Designing a minibinder for an MgtC-like C-terminal domain

The target is an MgtC-like C-terminal domain-containing protein from Gammaproteobacteria.

Target sequence: MPGAGDEEKRYVLRVTCLREHENAVRQLLLNIAQQQRFTLQGLQSAAADTADHLEICAQLISHKQHQKTLAQIMAQMGVQQNVTSVHWRVGEA

Starting binder sequence: MSEEEREELRRRAARVIERFLEEEADERDEEGDGELTLSQGQVLEVFRRLAQGEPVDREVFNPSAADPDRLPSLEEVDAYVDAVIARERAAQ

Predicted starting complex, target first:
């Protein structure tokens, strides 16, 4: 059986939110990534271009077919009122 | 209006959004360099259509149909969520 890490895909997820919501959004990301079996490689916050907003950048590693799971993460994050936008791209850690 | 009701409504909207994002993500991931953005404006349009009983289809995620650069206020988000919840209660 091929190992789980042999066909890994790496994604960068960027979530924009108000600064006051940082901890809630970080926790939501952690919960959803764990639930969807993504490996969270890194999680960083930085000031966004929009005033009083942060950009939370997550590096995710997926070990299996990922398009449905990524869409689930984006949809679950995007419907939260404390999330201003969600951006996904294929990336490298 | 309870937080539990708001969360259930978010789950309904998330399932609708997820369906369209799955198709878009598949196409972009196959190319190996894809990216995709989901903005609060697109999410608000989904809530608006659900509140008005309009179908939610692919055009909601078309950049020309929804302006992803426009950021709604938190008050606008709350208003659309409240409107959808009120519509759900009226349909009982």

Every structure and every binding outcome described here was computed, and none was measured.

1. The first candidate carried L21A+V43S, and its predicted binding was strongly reduced relative to the starting design, which served as the first reference. L21, in the binder's helix 1, had rested against the target's A71 and M74, while V43, in helix 2, had covered G78 and V79. The calculation found no reliable placement for the candidate, so its new contacts are unknown. Both mutations shorten a nonpolar side chain, and serine adds polarity, which probably weakened the fit to these mostly nonpolar neighbors. The reference stayed as it was.

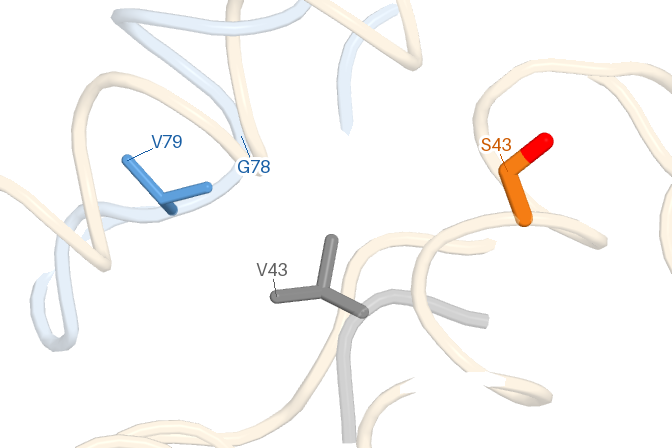
V43S laid onto the earlier design's pose, with the old side chain in gray, the new one in orange and the target's G78 and V79 in blue. In every panel, a dashed line is a polar contact in that particular model; the discussion ignores those that don't recur across predictions.

2. D26Q+E35I+L36I+L38Q was strongly disfavored by the calculation, and the reference was kept. D26, in helix 1, had touched the target's Q67. The other three sit on strand 1 of the binder, which pairs with a target strand: E35 hydrogen-bonded to H87, L36 lay against M74 and W88, and L38 met M74. No dependable pose emerged. One likely contributor is L38Q, which puts a polar side chain where a nonpolar one had faced M74, but the four changes cannot be separated.

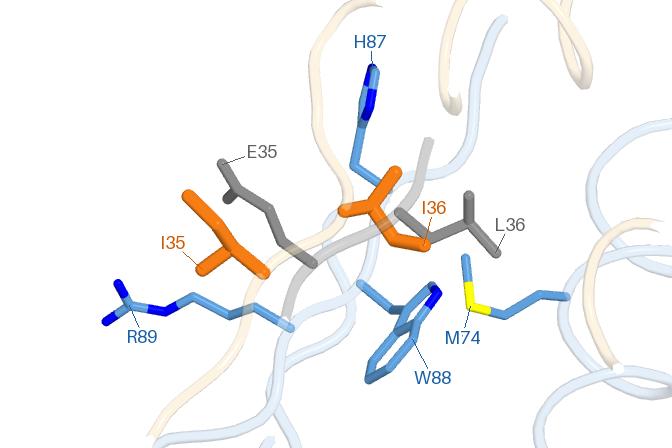
L36I and E35I beside the target's M74, H87, W88 and R89.

3. With A25G+L38H, the candidate was a far poorer predicted binder than the reference, which did not change. A25, in helix 1, had only grazed the target's Q67 and W88, so it had little contact to lose. L38 had more: its side chain met M74, and its backbone hydrogen-bonded with V86. The model could not place this candidate with confidence. Histidine is more polar than leucine, which may have suited the M74 contact poorly, though the glycine could also have contributed.

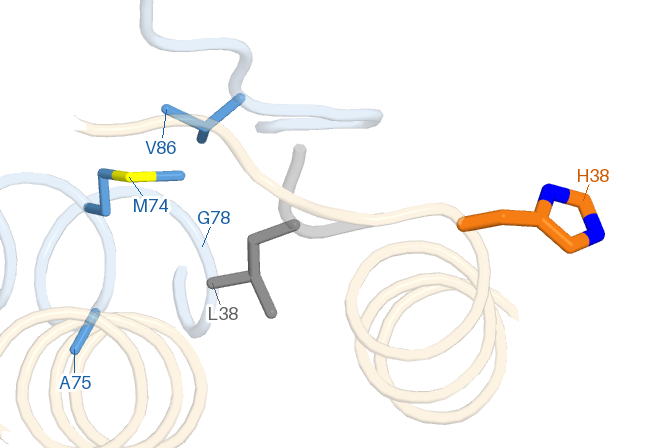
L38H laid onto the earlier design's pose, near the target's M74, A75, G78 and V86.

4. A25M+G34H improved predicted binding, and both mutations were carried into the reference. M25 now reached the target's L70, A71, M74 and W88, where A25 had made only slight contact. H34, in the loop before strand 1, kept the backbone hydrogen bond with V90 and added side-chain contact with that valine. Some contacts disappeared elsewhere: R10 with V79, D26 with Q67, and the E18 hydrogen bond to Q72. The larger nonpolar surface of methionine probably helped, but the pair was not tested apart.

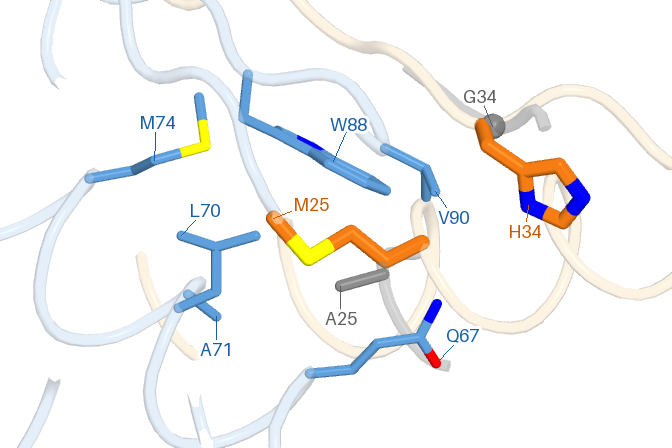
A25M and G34H with the target's Q67, L70, A71, M74, W88 and V90.

5. The next candidate combined A13F+M25P+H34A+V77I; its predicted binding was strongly reduced, and the reference stood. M25 and H34 had been making the contacts just described, whereas A13 merely skimmed the target's V79 and V77, in helix 3, had no steady contact. No trustworthy pose was found. Proline fits poorly within a helix, so M25P is a plausible source of trouble, and H34A also removes the side chain that had lain against V90. The relative weight of the four changes is unknown.

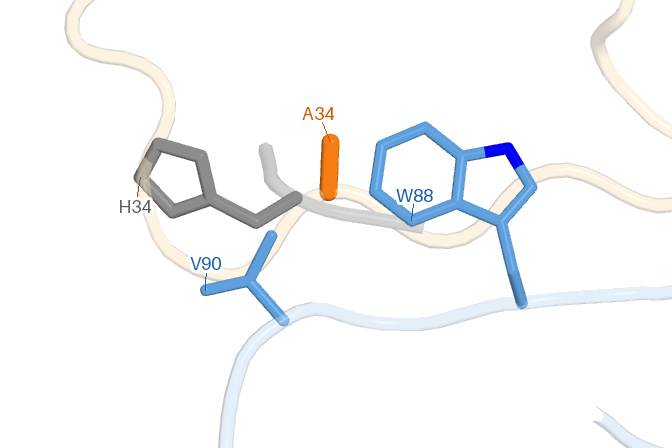
H34A near the target's W88 and V90.

6. For T37L+Q40N, predicted binding was essentially unchanged, and the reference was retained. On strand 1, L37 touched the target's H87 much as T37 had. At the start of helix 2, Q40 had used its side chain to hydrogen-bond to the backbones of Q81 and V83; N40 kept only the bond to V83. The backbone hydrogen bond with T84 survived. Asparagine's shorter side chain may explain the lost bond, which evidently cost little in this combination.

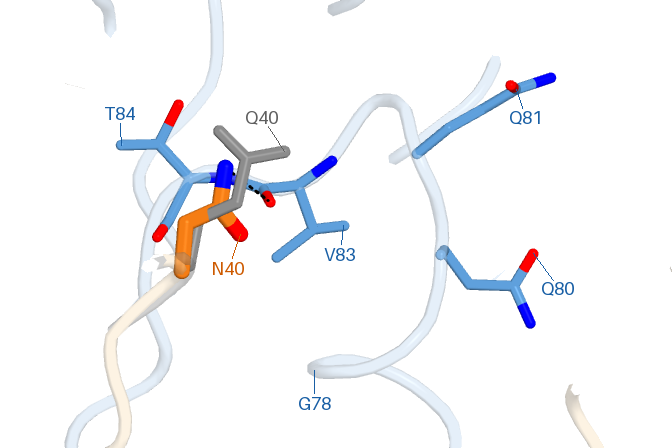
Q40N with the target's G78, Q80, Q81, V83 and T84.

7. E18M+L36A+T37I+L38T gave a far poorer predicted binder, and none of the four was adopted. In the reference, E18 on helix 1 lay beside the target's A71 and Q72, L36 against W88, T37 against H87 and L38 against M74, with L36 and L38 also forming backbone hydrogen bonds. The calculation lost any consistent placement. L36A and L38T both cut nonpolar bulk from the strand, a likely weakness opposite W88 and M74, although the other two changes may have mattered too.

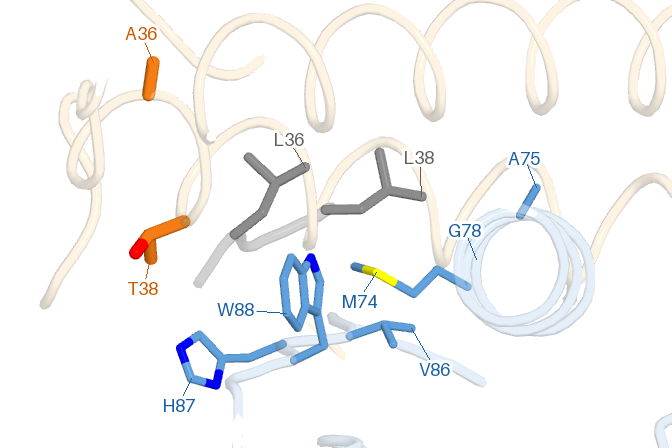
L38T and L36A laid onto the earlier design's pose, with the target's M74, A75, G78, V86, H87 and W88.

8. L21I+L38Q was strongly disfavored by the calculation, leaving the reference in place. L21 had been touching the target's A71, M74 and A75, and L38 had been touching M74. Once more the candidate had no pose that could be trusted. Isoleucine is as nonpolar as leucine and similar in size, so the polar glutamine at 38 is the more obvious suspect, but the shape change at 21 cannot be cleared.

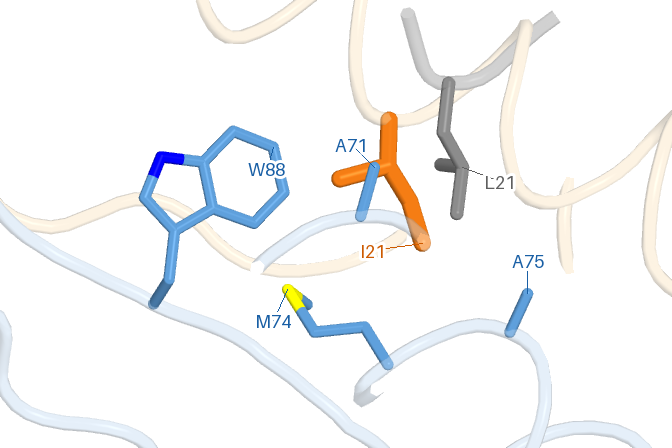
L21I beside the target's A71, M74, A75 and W88.

9. When I17V+E22S+E35S+Q40D were introduced together, predicted binding was reduced, and the reference remained. V17 kept the contact with the target's A75. S22 only brushed K68, which E22 had met more fully, and S35 lost the hydrogen bond to H87 while still touching R89. D40 gave up the side-chain hydrogen bonds to the backbones of Q81 and V83, though its own backbone stayed bonded to T84. R10 also lost a hydrogen bond to the backbone of V79. This broad loss of polar contacts probably accounts for the result.

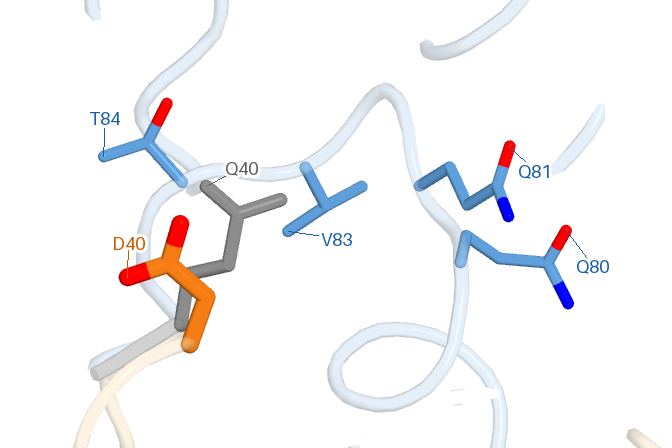
Q40D with the target's Q80, Q81, V83 and T84.

10. R10W+M25V+H34L+L36Y left predicted binding strongly reduced, so the reference was not replaced. R10, on helix 1, had hydrogen-bonded to the backbone of the target's V79 and touched Q81. M25 had covered L70, A71, M74 and W88, H34 had met V90, and L36 had met W88. None of the replacements could be placed reliably. Valine is smaller than methionine and may cover less of that nonpolar patch, but with four contact positions altered at once, no single cause can be named.

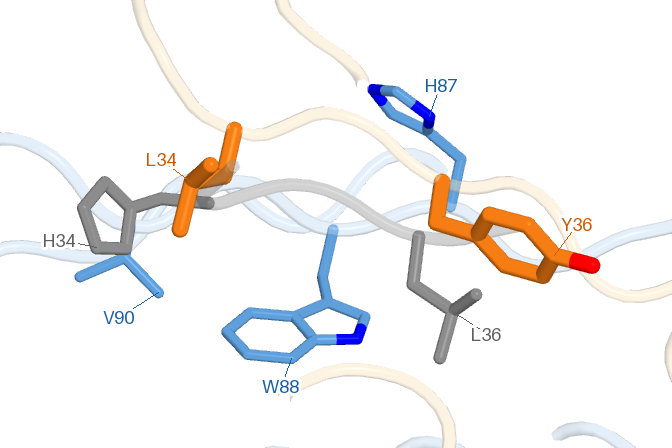
L36Y and H34L near the target's H87, W88 and V90.

11. The candidate with E18S+Q40R was a better predicted binder, and both mutations joined the reference. S18 still touched the target's A71 and Q72. R40 kept everything Q40 had: side-chain hydrogen bonds to the backbones of Q81 and V83, a backbone hydrogen bond with T84, and contact with T84. Nearby, R10 exchanged its hydrogen bond to the backbone of V79 for side-chain contact with that residue. These contacts are nearly the same as before, so they do not explain the gain.

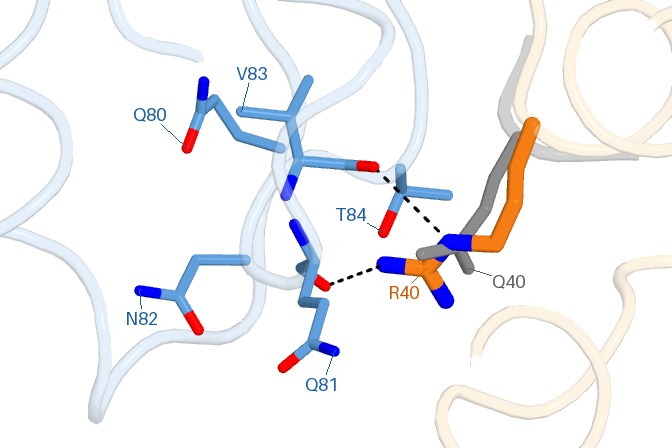
Q40R with the target's Q80, Q81, N82, V83 and T84.

12. L38I+S39G reduced predicted binding, and the reference held. I38 kept the backbone hydrogen bond with the target's V86 but lost the side-chain contact with M74. G39 grazed T84 and S85 just as S39 had, and S18 dropped its contact with A71. Isoleucine is as nonpolar as leucine, so the difference at 38 may lie in shape rather than polarity; the flexible glycine beside it could also have played a part.

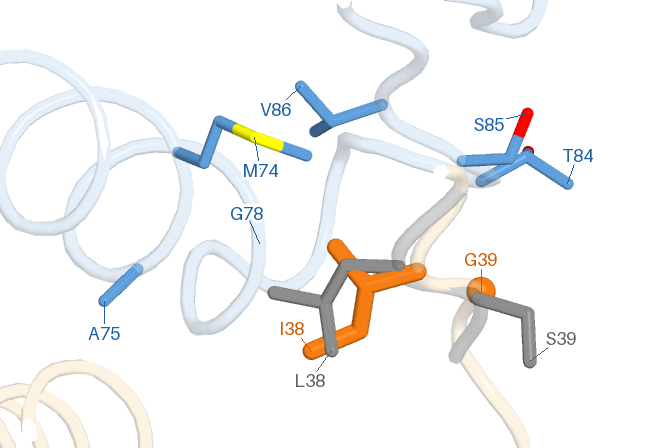
L38I and S39G with the target's M74, A75, G78, T84, S85 and V86.

13. A14Y+D29E was disfavored by the calculation, and the reference carried on unchanged. On helix 1, A14 had nestled against the target's A75, Q76 and V79; Y14 kept the first two, gained Q72 and lost V79. E29 formed a hydrogen bond to Q67, which D29 had only skimmed. Elsewhere, S18 lost its contact with A71, and D78 its hydrogen bond to Q81. Tyrosine is probably too large for this spot, and the new bond at 29 did not make up the difference.

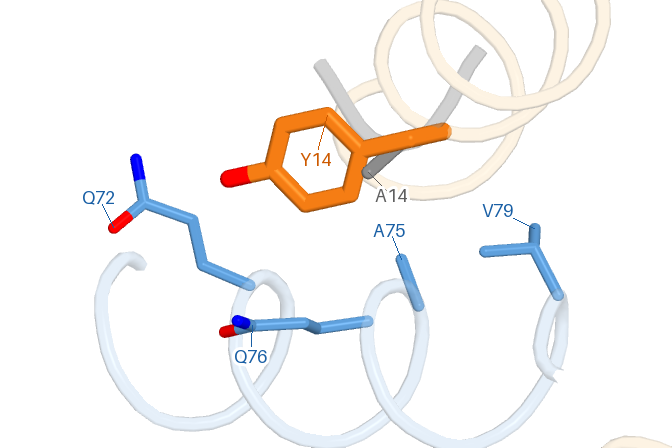
A14Y beside the target's Q72, A75, Q76 and V79.

14. M1P+S39T+A66F+L74N improved predicted binding, and all four mutations entered the reference. Positions 1 and 66 had no steady contact with the target before or after, and T39 brushed T84 and S85 as S39 had. N74, on helix 3, still touched Q81. A polar asparagine may suit the polar Q81 better than leucine did, but the contacts barely changed, and the gain cannot be assigned to any one mutation.

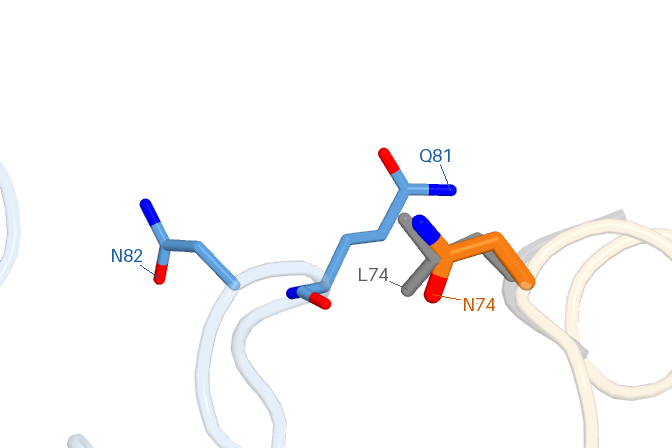
L74N with the target's Q81 and N82.

15. Predicted binding was improved by D29A+L71I, and both became part of the reference. A29 had no steady contact with the target, where D29 had only skimmed Q67. I71, in the loop before helix 3, touched T84 just as L71 had. The contacts offer no clear reason for the improvement.

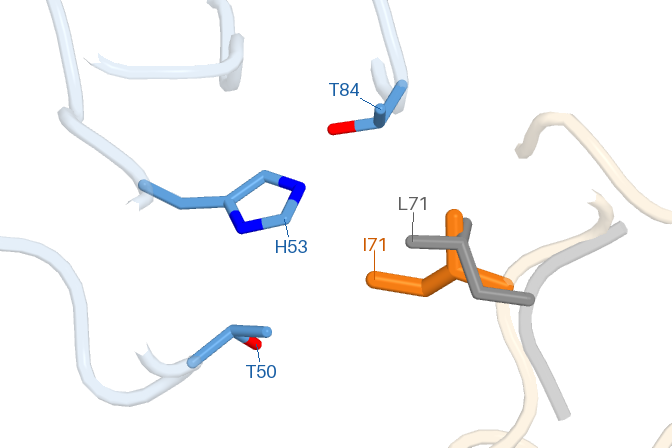
L71I near the target's T50, H53 and T84.

16. A14N+S18N made a far poorer predicted binder, and the reference was kept. This candidate could still be placed on the target. N14 stayed against A75 and picked up Q76, but lost V79. N18 gained a side-chain hydrogen bond to the backbone of Q72 while losing contact with A71. Two larger, polar side chains probably sat badly where small ones had met A71 and V79, and the added hydrogen bond did not compensate.

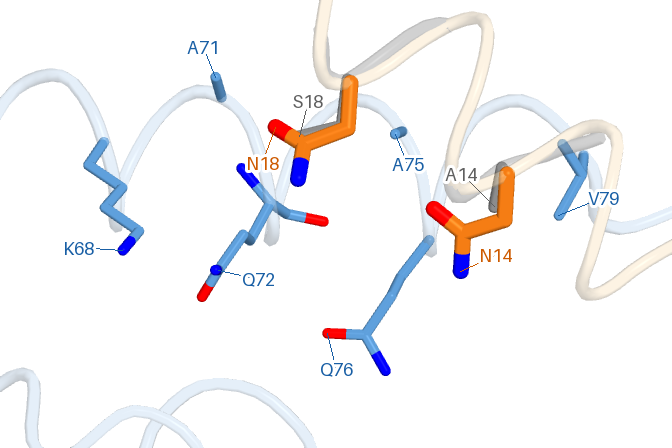
S18N and A14N with the target's K68, A71, Q72, A75, Q76 and V79.

The best design overall was therefore the reference from trial 15, a strongly improved predicted binder compared with the start. It carries M1P, E18S, A25M, D29A, G34H, S39T, Q40R, A66F, L71I and L74N.

Best design sequence: PSEEEREELRRRAARVISRFLEEEMDERAEEGDHELTLTRGQVLEVFRRLAQGEPVDREVFNPSAFDPDRIPSNEEVDAYVDAVIARERAAQ

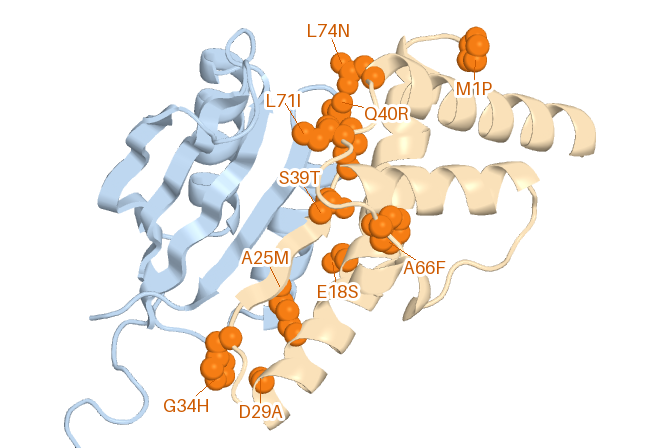
The whole final complex, with the target in pale blue, the binder in pale orange, and the side chains that differ from the start as orange spheres.

For this target, the predictions favor a binder that joins a mostly nonpolar helix face to a paired strand. On helix 1, I17, L21 and M25 supply nonpolar contact along A75, A71, M74, L70 and W88. Position 14 appears to need a small residue: tyrosine and asparagine both lost V79 in candidates that scored worse. Serine at 18 was part of a gain, while methionine and asparagine there appeared in losing combinations. E22 offers a negative charge to K68.

On strand 1, leucine looks best at 36, against W88, and at 38, against M74. Every candidate that changed either one had reduced predicted binding, though always alongside other mutations. E35 adds a hydrogen bond to H87, and H34 adds contact with V90.

Position 40 favors a side chain long enough to hydrogen-bond to the backbones of Q81 and V83; arginine was in a gain, asparagine was neutral, and aspartate, which lost both bonds, was in a loss. At 74, asparagine suits the polar Q81.

The predictions advise against polar residues at 38, shortened side chains at 21 or 36, and proline at 25. Since no mutation was tested alone, each of these lessons remains provisional.